Researcher: The target is a RidA family protein: MKALAPQSIAAPFGHYSHGIAAGPVVVTSGQLALCPDGSIPEGVEAQADFVFAALRAILAEDGLDFSDVLRFSSFVTRREDMKGYMAARDRACAGLAVKPASTLMIVSGFTRPEFLVEIEALALRRG

The starting nanobody, numbered sequentially, is: QVQLVESGGGLVQPGRSLRLSCAASGYDIKYELMAWYRQAPGKQRELVASILSDRTIYYADSVKGRFTISRDNGKNTVYLQMNSLKPEDTAVYYCNVVGFKYWGQGTQVTVSS

Folding the sequences together gives this model.
């Protein structure tokens, strides 16, 4: 197994990896919108845009992009934030010939109350 | 075809300023986390600054207070204003969308007396 550790995003909060590659399978940890300087974008849509950028950076460590993603699993903390998340997701996937599978759930919260969204990806290297 | 073209580098004395530009074509960068990186000879490429929006900006500690990243979405362009330049800022500077695997040629910045 290989850990994926892009320099362009904040280091993990603890003893885990941003991503793991094993054979054709690549998975990411759930990403939160924490900038390297400790700041958090305001609002679910800006946070989701940031998180999708972080997911791109993790996948790129193994030469992958969103066309390799099979599923995004996404979690928001409030029902009213579903629309803002979906706007960000639709932009992130707009150029893809085949859109990934999607799960979206409402959860009670994340490690800090300012985080409104968390997203993880499951990807498959093809060829 | 997506193209990111860096410009504005040059040879300057310590304490002077330069403004780098990164013009994108074939791709709308409005919603992307855009970044400037630099690579000195024999070293790994390092993140210098990134911008998602006017409220979501990161600076490496080595440049904080001296460099300012900005974007003009109408021109599909990202800028790096570099003030109070030091010899350790000497590097090839690159811009990219965070996570993209293809890199342009960059623009050389050399700070020497």
């Amino acid at each position: 197994m290989k850990a994926l550790a892009p320099q362009s995003i904040a280091a993990p909060f603890g003893h885990y990896s941003h991503g793991i590659a094993a054979g054709p399978v690549v998975v990411t940890s759930g990403q939160l919108a924490l900038c390297p300087d400790g700041s958090i974008p305001e609002g679910v849509e800006a946070q989701a845009d940031f998180v999708f950028a972080a997911l791109r950076a993790i996948l790129a460590e193994d030469g992958l992009d969103f066309s390799d993603v099979l599923r995004f699993s996404s979690f928001v903390t409030r029902r009213e934030d579903m629309k803002g998340y979906m706007a960000a997701r639709d932009r992130a996937c707009a150029g893809l010939a085949v859109k990934p599978a999607s799960t979206l759930m409402i959860v009670s919260g994340f490690t800090r109350p300012e985080f409104l969204v968390e997203i993880e990806a499951l990807a498959l290297r093809r060829g | 075809q997506v193209q990111l073209v860096e410009s504005g580098g040059g040879l300057v004395q310590p304490g002077r300023s330069l403004r780098l530009s990164c013009a994108a074509s074939g791709y709308d960068i409005k919603y992307e986390l855009m970044a400037w990186y630099r690579q000195a000879p024999g070293k790994q490429r390092e993140l210098v600054a990134s911008i998602l929006s006017d409220r979501t900006i990161y600076y490496a500690d080595s440049v904080k207070g001296r460099f300012t990243i900005s974007r003009d979405n109408g021109k599909n362009t990202v800028y790096l204003q570099m003030n109070s330049l030091k010899p350790e800022d000497t590097a090839v500077y690159y811009c990219n969308v965070v996570g993209f695997k293809y890199w342009g040629q960059g623009t050389q910045v050399t700070v020497s007396s």

Modeller: All structures and binding changes here are computational predictions, not measurements.

Researcher: L52N/G99Q alters the binder's CDR2 and CDR3. True or false: it is predicted to outperform its parent, the starting design.

Modeller: The parent has no reliable docked position, so the old residues' contacts are unknown. False, it is predicted to underperform. Its placement is uncertain too, so contacts offer no explanation.

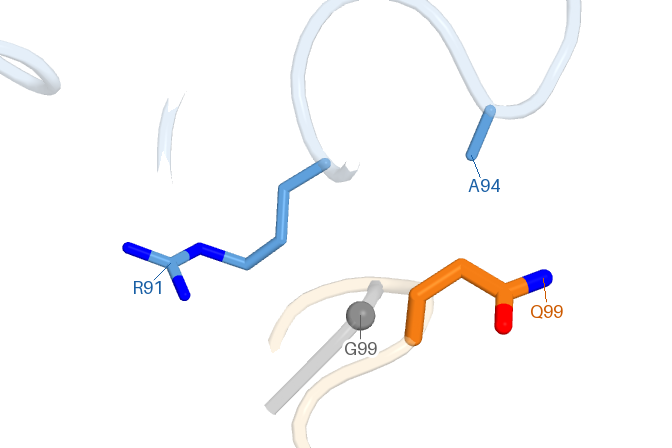
G99Q near target Arg91 and Ala94, with the old binder overlaid on the new pose (old side chain gray, new orange, target residues blue). Dashes in these pictures mark polar contacts in a single prediction; the text follows the consensus of the predictions, so the two can differ.

Researcher: Does Y31N/L33I, in CDR1, cost us any binding?

Modeller: Yes, predicted binding drops. It removes an aromatic ring and shifts a branch point, but neither has a dependable contact to interpret.

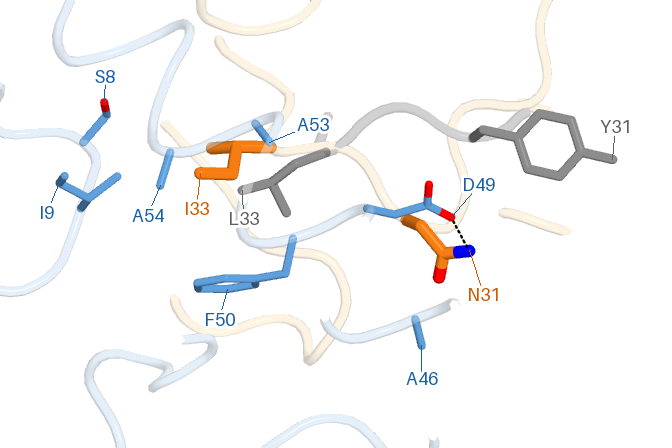
Y31N/L33I near target Ser8, Ile9, Asp49 and Phe50.

Researcher: Briefly, what is the expected effect of L52K/V98Q?

Modeller: Diminished binding. Two hydrophobic side chains become polar, which could matter, though the docking remains unresolved.

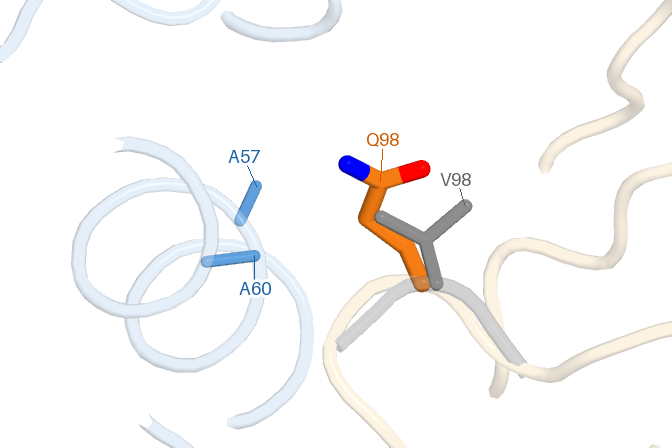
V98Q near target Ala57 and Ala60, with the old binder overlaid on the new pose.

Researcher: Is the binder worse after R55S/T56V, in CDR2?

Modeller: No, it is predicted to bind about the same, despite giving up a positive charge. It is still not placed reliably, and the parent stays.

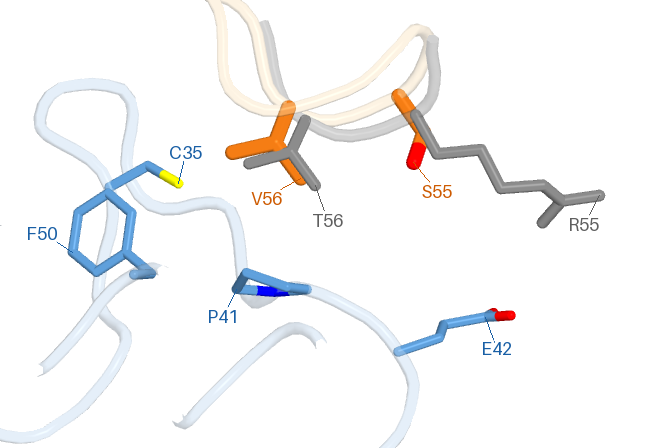
R55S/T56V near target Cys35, Pro41, Glu42 and Phe50.

Researcher: True or false: Y31H/L33F/G99D would beat the parent.

Modeller: False, it is predicted to fall behind. With no settled interface, the two ring changes and the new acid cannot be judged separately.

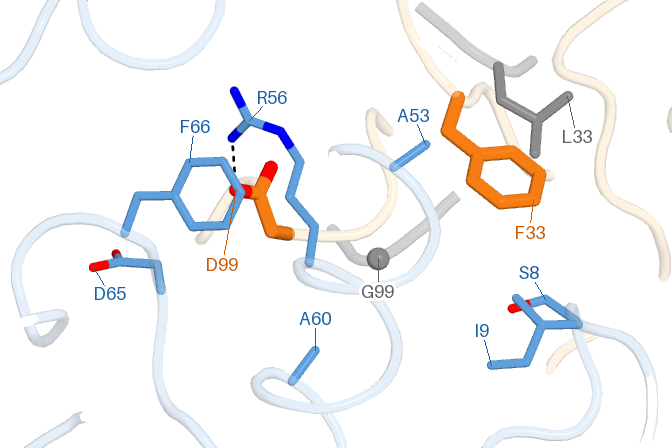
L33F/G99D near target Ser8, Ile9, Arg56 and Asp65.

Researcher: Does Y31D/F100W cost anything?

Modeller: Yes, predicted binding falls. One ring becomes an acid and another grows, but the docking is too uncertain to say which matters.

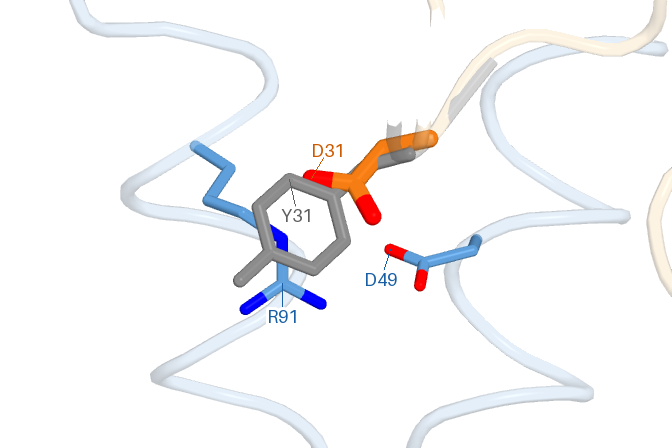
Y31D near target Asp49 and Arg91.

Researcher: What should I expect from T56I/I57K?

Modeller: Weaker predicted binding. It moves a hydrophobic side chain along CDR2 and adds a charge, with no trustworthy contacts to explain the decline.

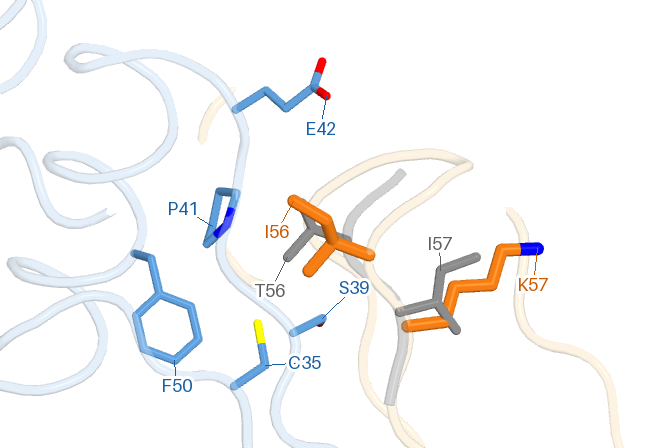
T56I/I57K near target Cys35, Ser39, Glu42 and Phe50.

Researcher: Is L52I/F100I/K101R a worse binder than the parent?

Modeller: Yes, it is predicted to be worse, and its position is unresolved. The starting design remains the parent.

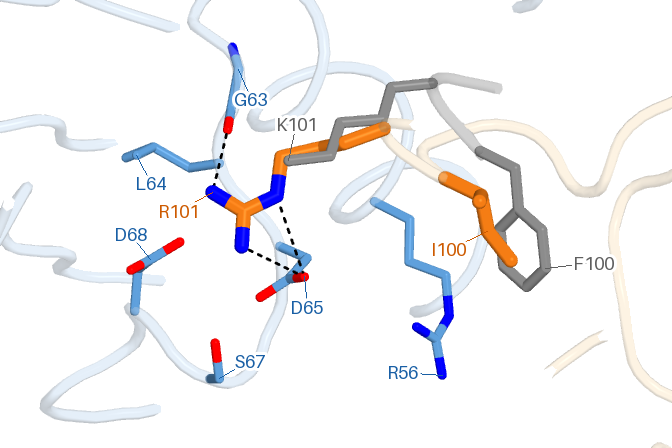
F100I/K101R near target Arg56, Asp65 and Asp68.

Researcher: True or false: L52Y/V98I/K101R would outperform the parent.

Modeller: True, it is predicted to, and it becomes the parent. A defined interface appears. Binder Tyr52 lies against target Phe50 and hydrogen-bonds to its backbone, while binder Ile98 covers target Ala57. Binder Arg101 forms salt bridges with target Asp65 and Asp68 and a hydrogen bond to the Gly63 backbone.

Tyrosine offers both a ring and a hydroxyl, and arginine's broad charged tip can serve several partners. The credit probably belongs to the combination, since K101R was also in the previous, weaker variant.

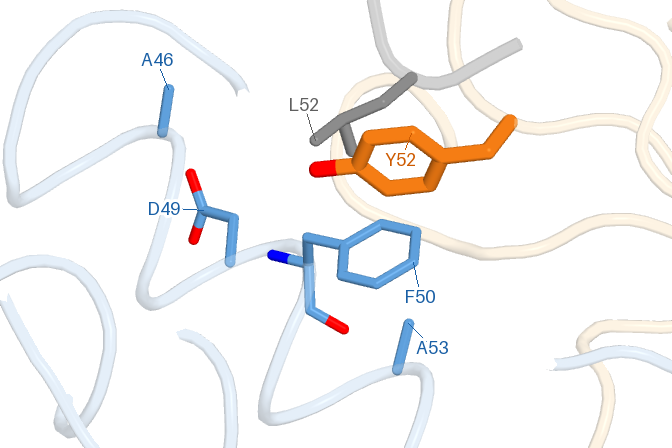
L52Y near target Ala46, Asp49, Phe50 and Ala53.

Researcher: Does F100L/R101M cost us binding?

Modeller: Binder Phe100 only grazes target Arg56, while Arg101 holds the two aspartates. Yes, predicted binding falls sharply, and the defined docking disappears. Methionine cannot form salt bridges, a likely reason, though Leu100 may contribute.

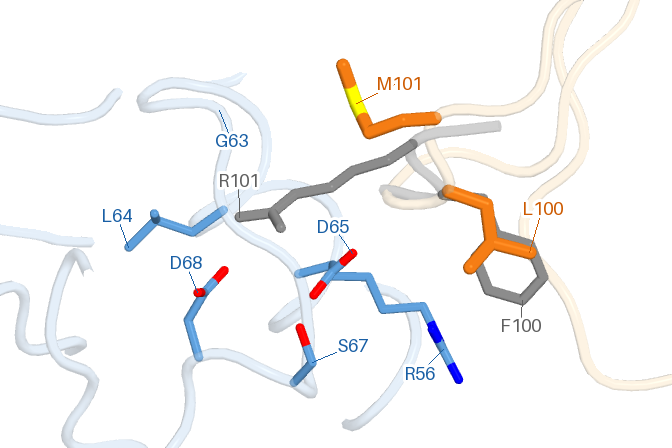
F100L/R101M near target Arg56, Gly63, Asp65 and Asp68.

Researcher: In short, what is expected of R55G/F100L?

Modeller: Besides Phe100's light contact, this replaces binder Arg55, which rests against target Cys35, pairs with Asp37 and hydrogen-bonds to Ser39. Binding is expected to diminish greatly, with no reliable placement. Glycine leaves nothing to reach that target loop, but F100L again confounds the reading.

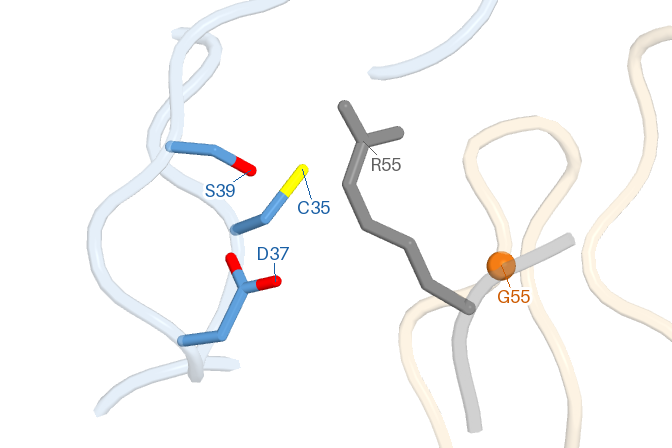
R55G near target Cys35, Asp37 and Ser39, with the variant overlaid on the earlier pose.

Researcher: Is the binder worse after Y31F/L33H/S50Y?

Modeller: Binder Tyr31 lies against target Asp49 and Arg91. Binder Leu33 and Ser50 both brush target Ser8, and Leu33 also brushes Ala53. Yes, it is predicted to be far worse, and the docking becomes uncertain. A missing hydroxyl beside charged residues, or crowding by two new rings, could be responsible.

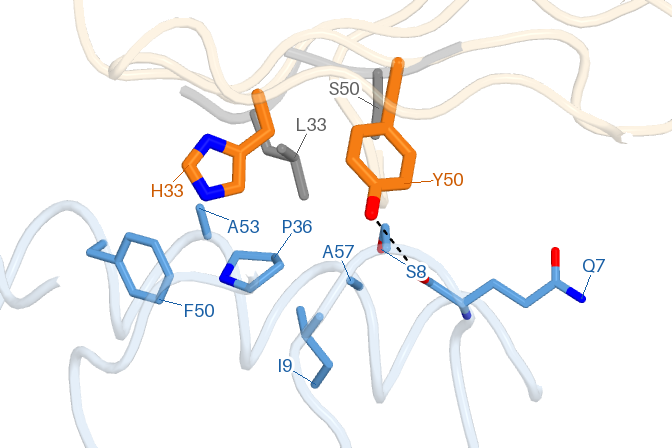
L33H/S50Y near target Ser8, Ile9, Phe50 and Ala53.

Researcher: True or false: E32Q/L33M would beat the parent.

Modeller: Binder Glu32 forms a salt bridge with target Arg56, and Leu33 makes only those faint contacts. True, predicted binding improves, and this is the new parent. Gln32 keeps a hydrogen bond to Arg56, and Met33 settles against target Ser8, Ile9 and Ala53. Its longer, flexible chain plausibly fills space that leucine leaves open, although neither replacement is isolated.

CDR2 contacts shift too: binder Thr56 gains target Pro36 and Phe50, while binder Ile57 loses Ser8 and Pro36.

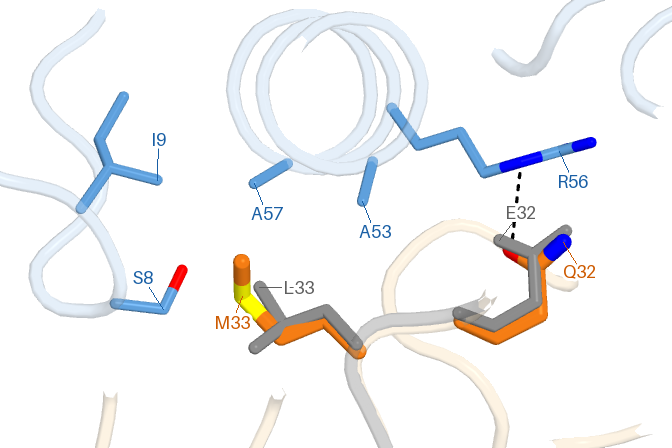
E32Q/L33M near target Ser8, Ile9, Ala53 and Arg56.

Researcher: Does Y31I/Y58W cost anything?

Modeller: Binder Tyr31 still meets target Asp49 and Arg91, and binder Tyr58 sits against Gln7 and Ser8. Yes, the predicted loss is large, and no dependable interface remains. Both sites may prefer tyrosine's flat shape and polar tip, but either could account for the loss.

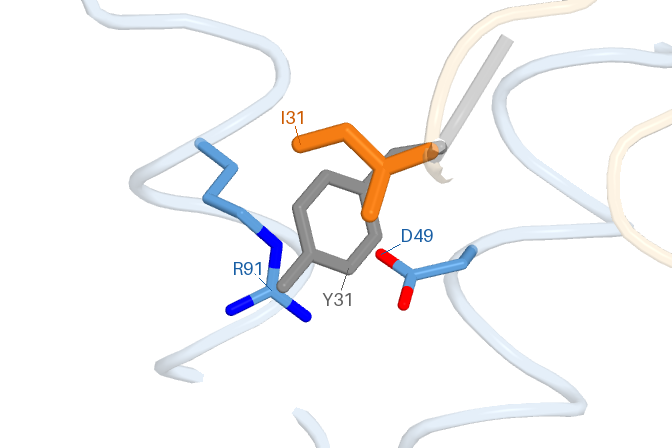
Y31I near target Asp49 and Arg91, with the variant overlaid on the earlier pose.

Researcher: What is the expected effect of Q32Y/R55S/Y58Q?

Modeller: These binder residues engage target Arg56, Asp37 and the Gln7–Ser8 pair, respectively. Much weaker binding is expected, with the placement unresolved. Disturbing three contact sites together is the likely cause. R55S was in an earlier tie, but that parent had no defined interface to lose.

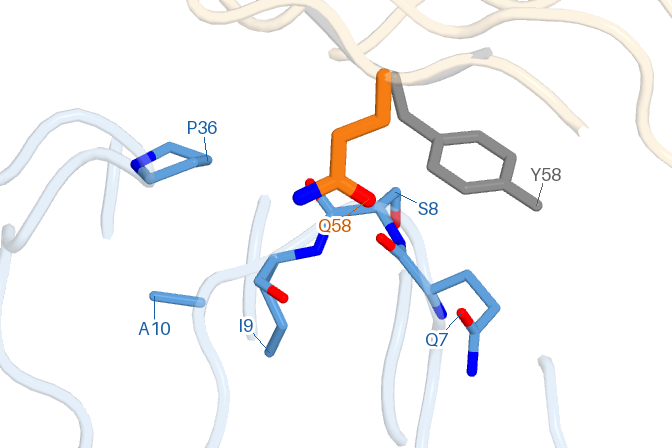
Y58Q near target Gln7, Ser8 and Ile9, with the variant overlaid on the earlier pose.

Researcher: Is Y27F/F100L/R101Y worse than the parent?

Modeller: Binder Tyr27 skims target Arg56, Phe100 now rests against it, and Arg101 retains its salt bridges. Yes, it is predicted to be far worse, without a settled position. Tyrosine cannot supply arginine's charge, which may explain it. Still, every variant replacing Phe100 has fared worse, so that ring could matter too.

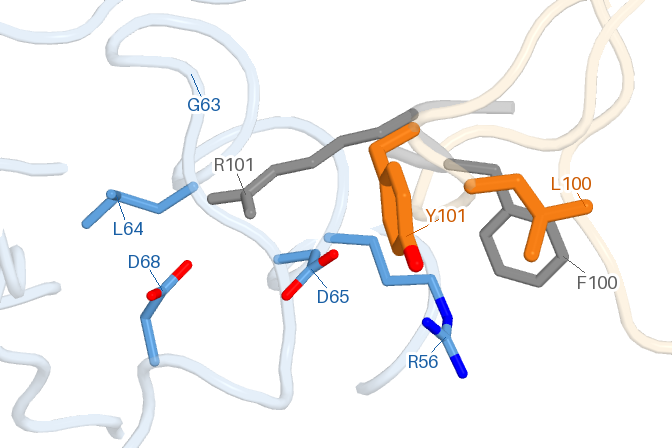
F100L/R101Y near target Arg56, Asp65 and Asp68, with the variant overlaid on the earlier pose.

Researcher: True or false: D54E/R55H would outperform the parent.

Modeller: Binder Asp54 has no steady target contact, and Arg55 forms a salt bridge with target Asp37. True, and the predicted gain is large. His55 lies against target Cys35 and Asp37 and hydrogen-bonds to Asp37. A compact ring may fit this loop better than a long, flexible arginine. Glu54 has no steady contact either, though an indirect contribution remains possible.

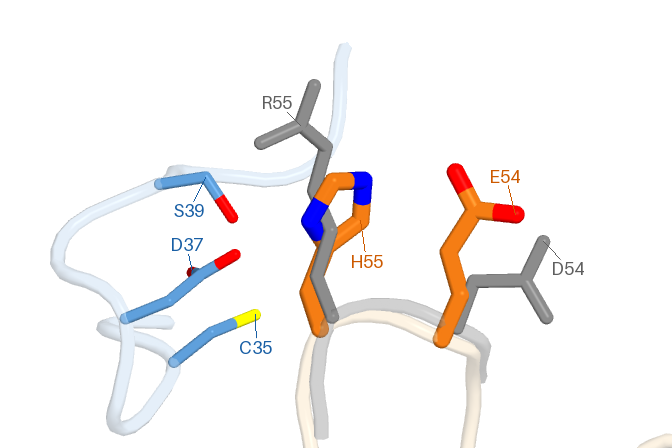
D54E/R55H near target Cys35, Asp37 and Ser39.

Researcher: Which design is best overall?

Modeller: That variant, combining E32Q/L33M/L52Y/D54E/R55H/V98I/K101R. It has a confidently modelled interface and is predicted to bind far better than the start: QVQLVESGGGLVQPGRSLRLSCAASGYDIKYQMMAWYRQAPGKQRELVASIYSEHTIYYADSVKGRFTISRDNGKNTVYLQMNSLKPEDTAVYYCNVIGFRYWGQGTQVTVSS

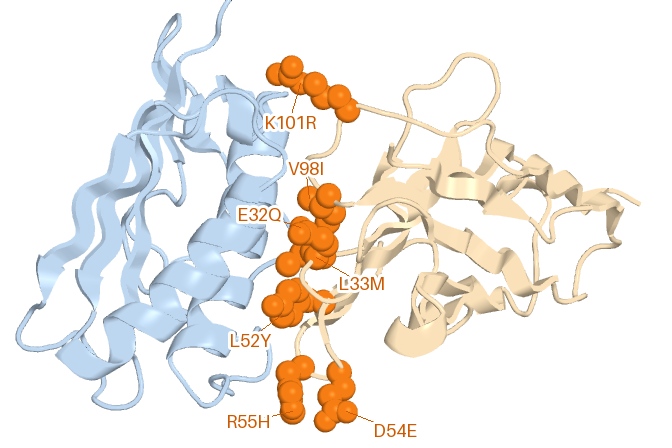
The final complex, with target pale blue, binder pale orange and side chains differing from the start as orange spheres.

Researcher: What does this target want from a binder?

Modeller: The predictions favor hydrophobic contact with its helical surface: binder Tyr52 against Phe50 and Ala53, with a hydrogen bond to the Phe50 backbone, and Ile98 against Ala57. Binder Met33 covers target Ser8 and Ile9, and Thr56 meets Pro36 and Phe50.

Polar partners complete the interface: binder Arg101 for target Asp65 and Asp68, Gln32 for Arg56, and His55 for Asp37. Salt bridges appear dispensable at binder positions 32 and 55, where hydrogen bonds remain. Binder Tyr31 lies against target Asp49 and Arg91, and Tyr58 hydrogen-bonds to Gln7.

The predictions argue against replacing those two tyrosines or Phe100, removing the charge at 101, shrinking 55 to glycine or serine, or putting rings at 33 and 50. Every variant combines replacements, so each of these preferences is an inference.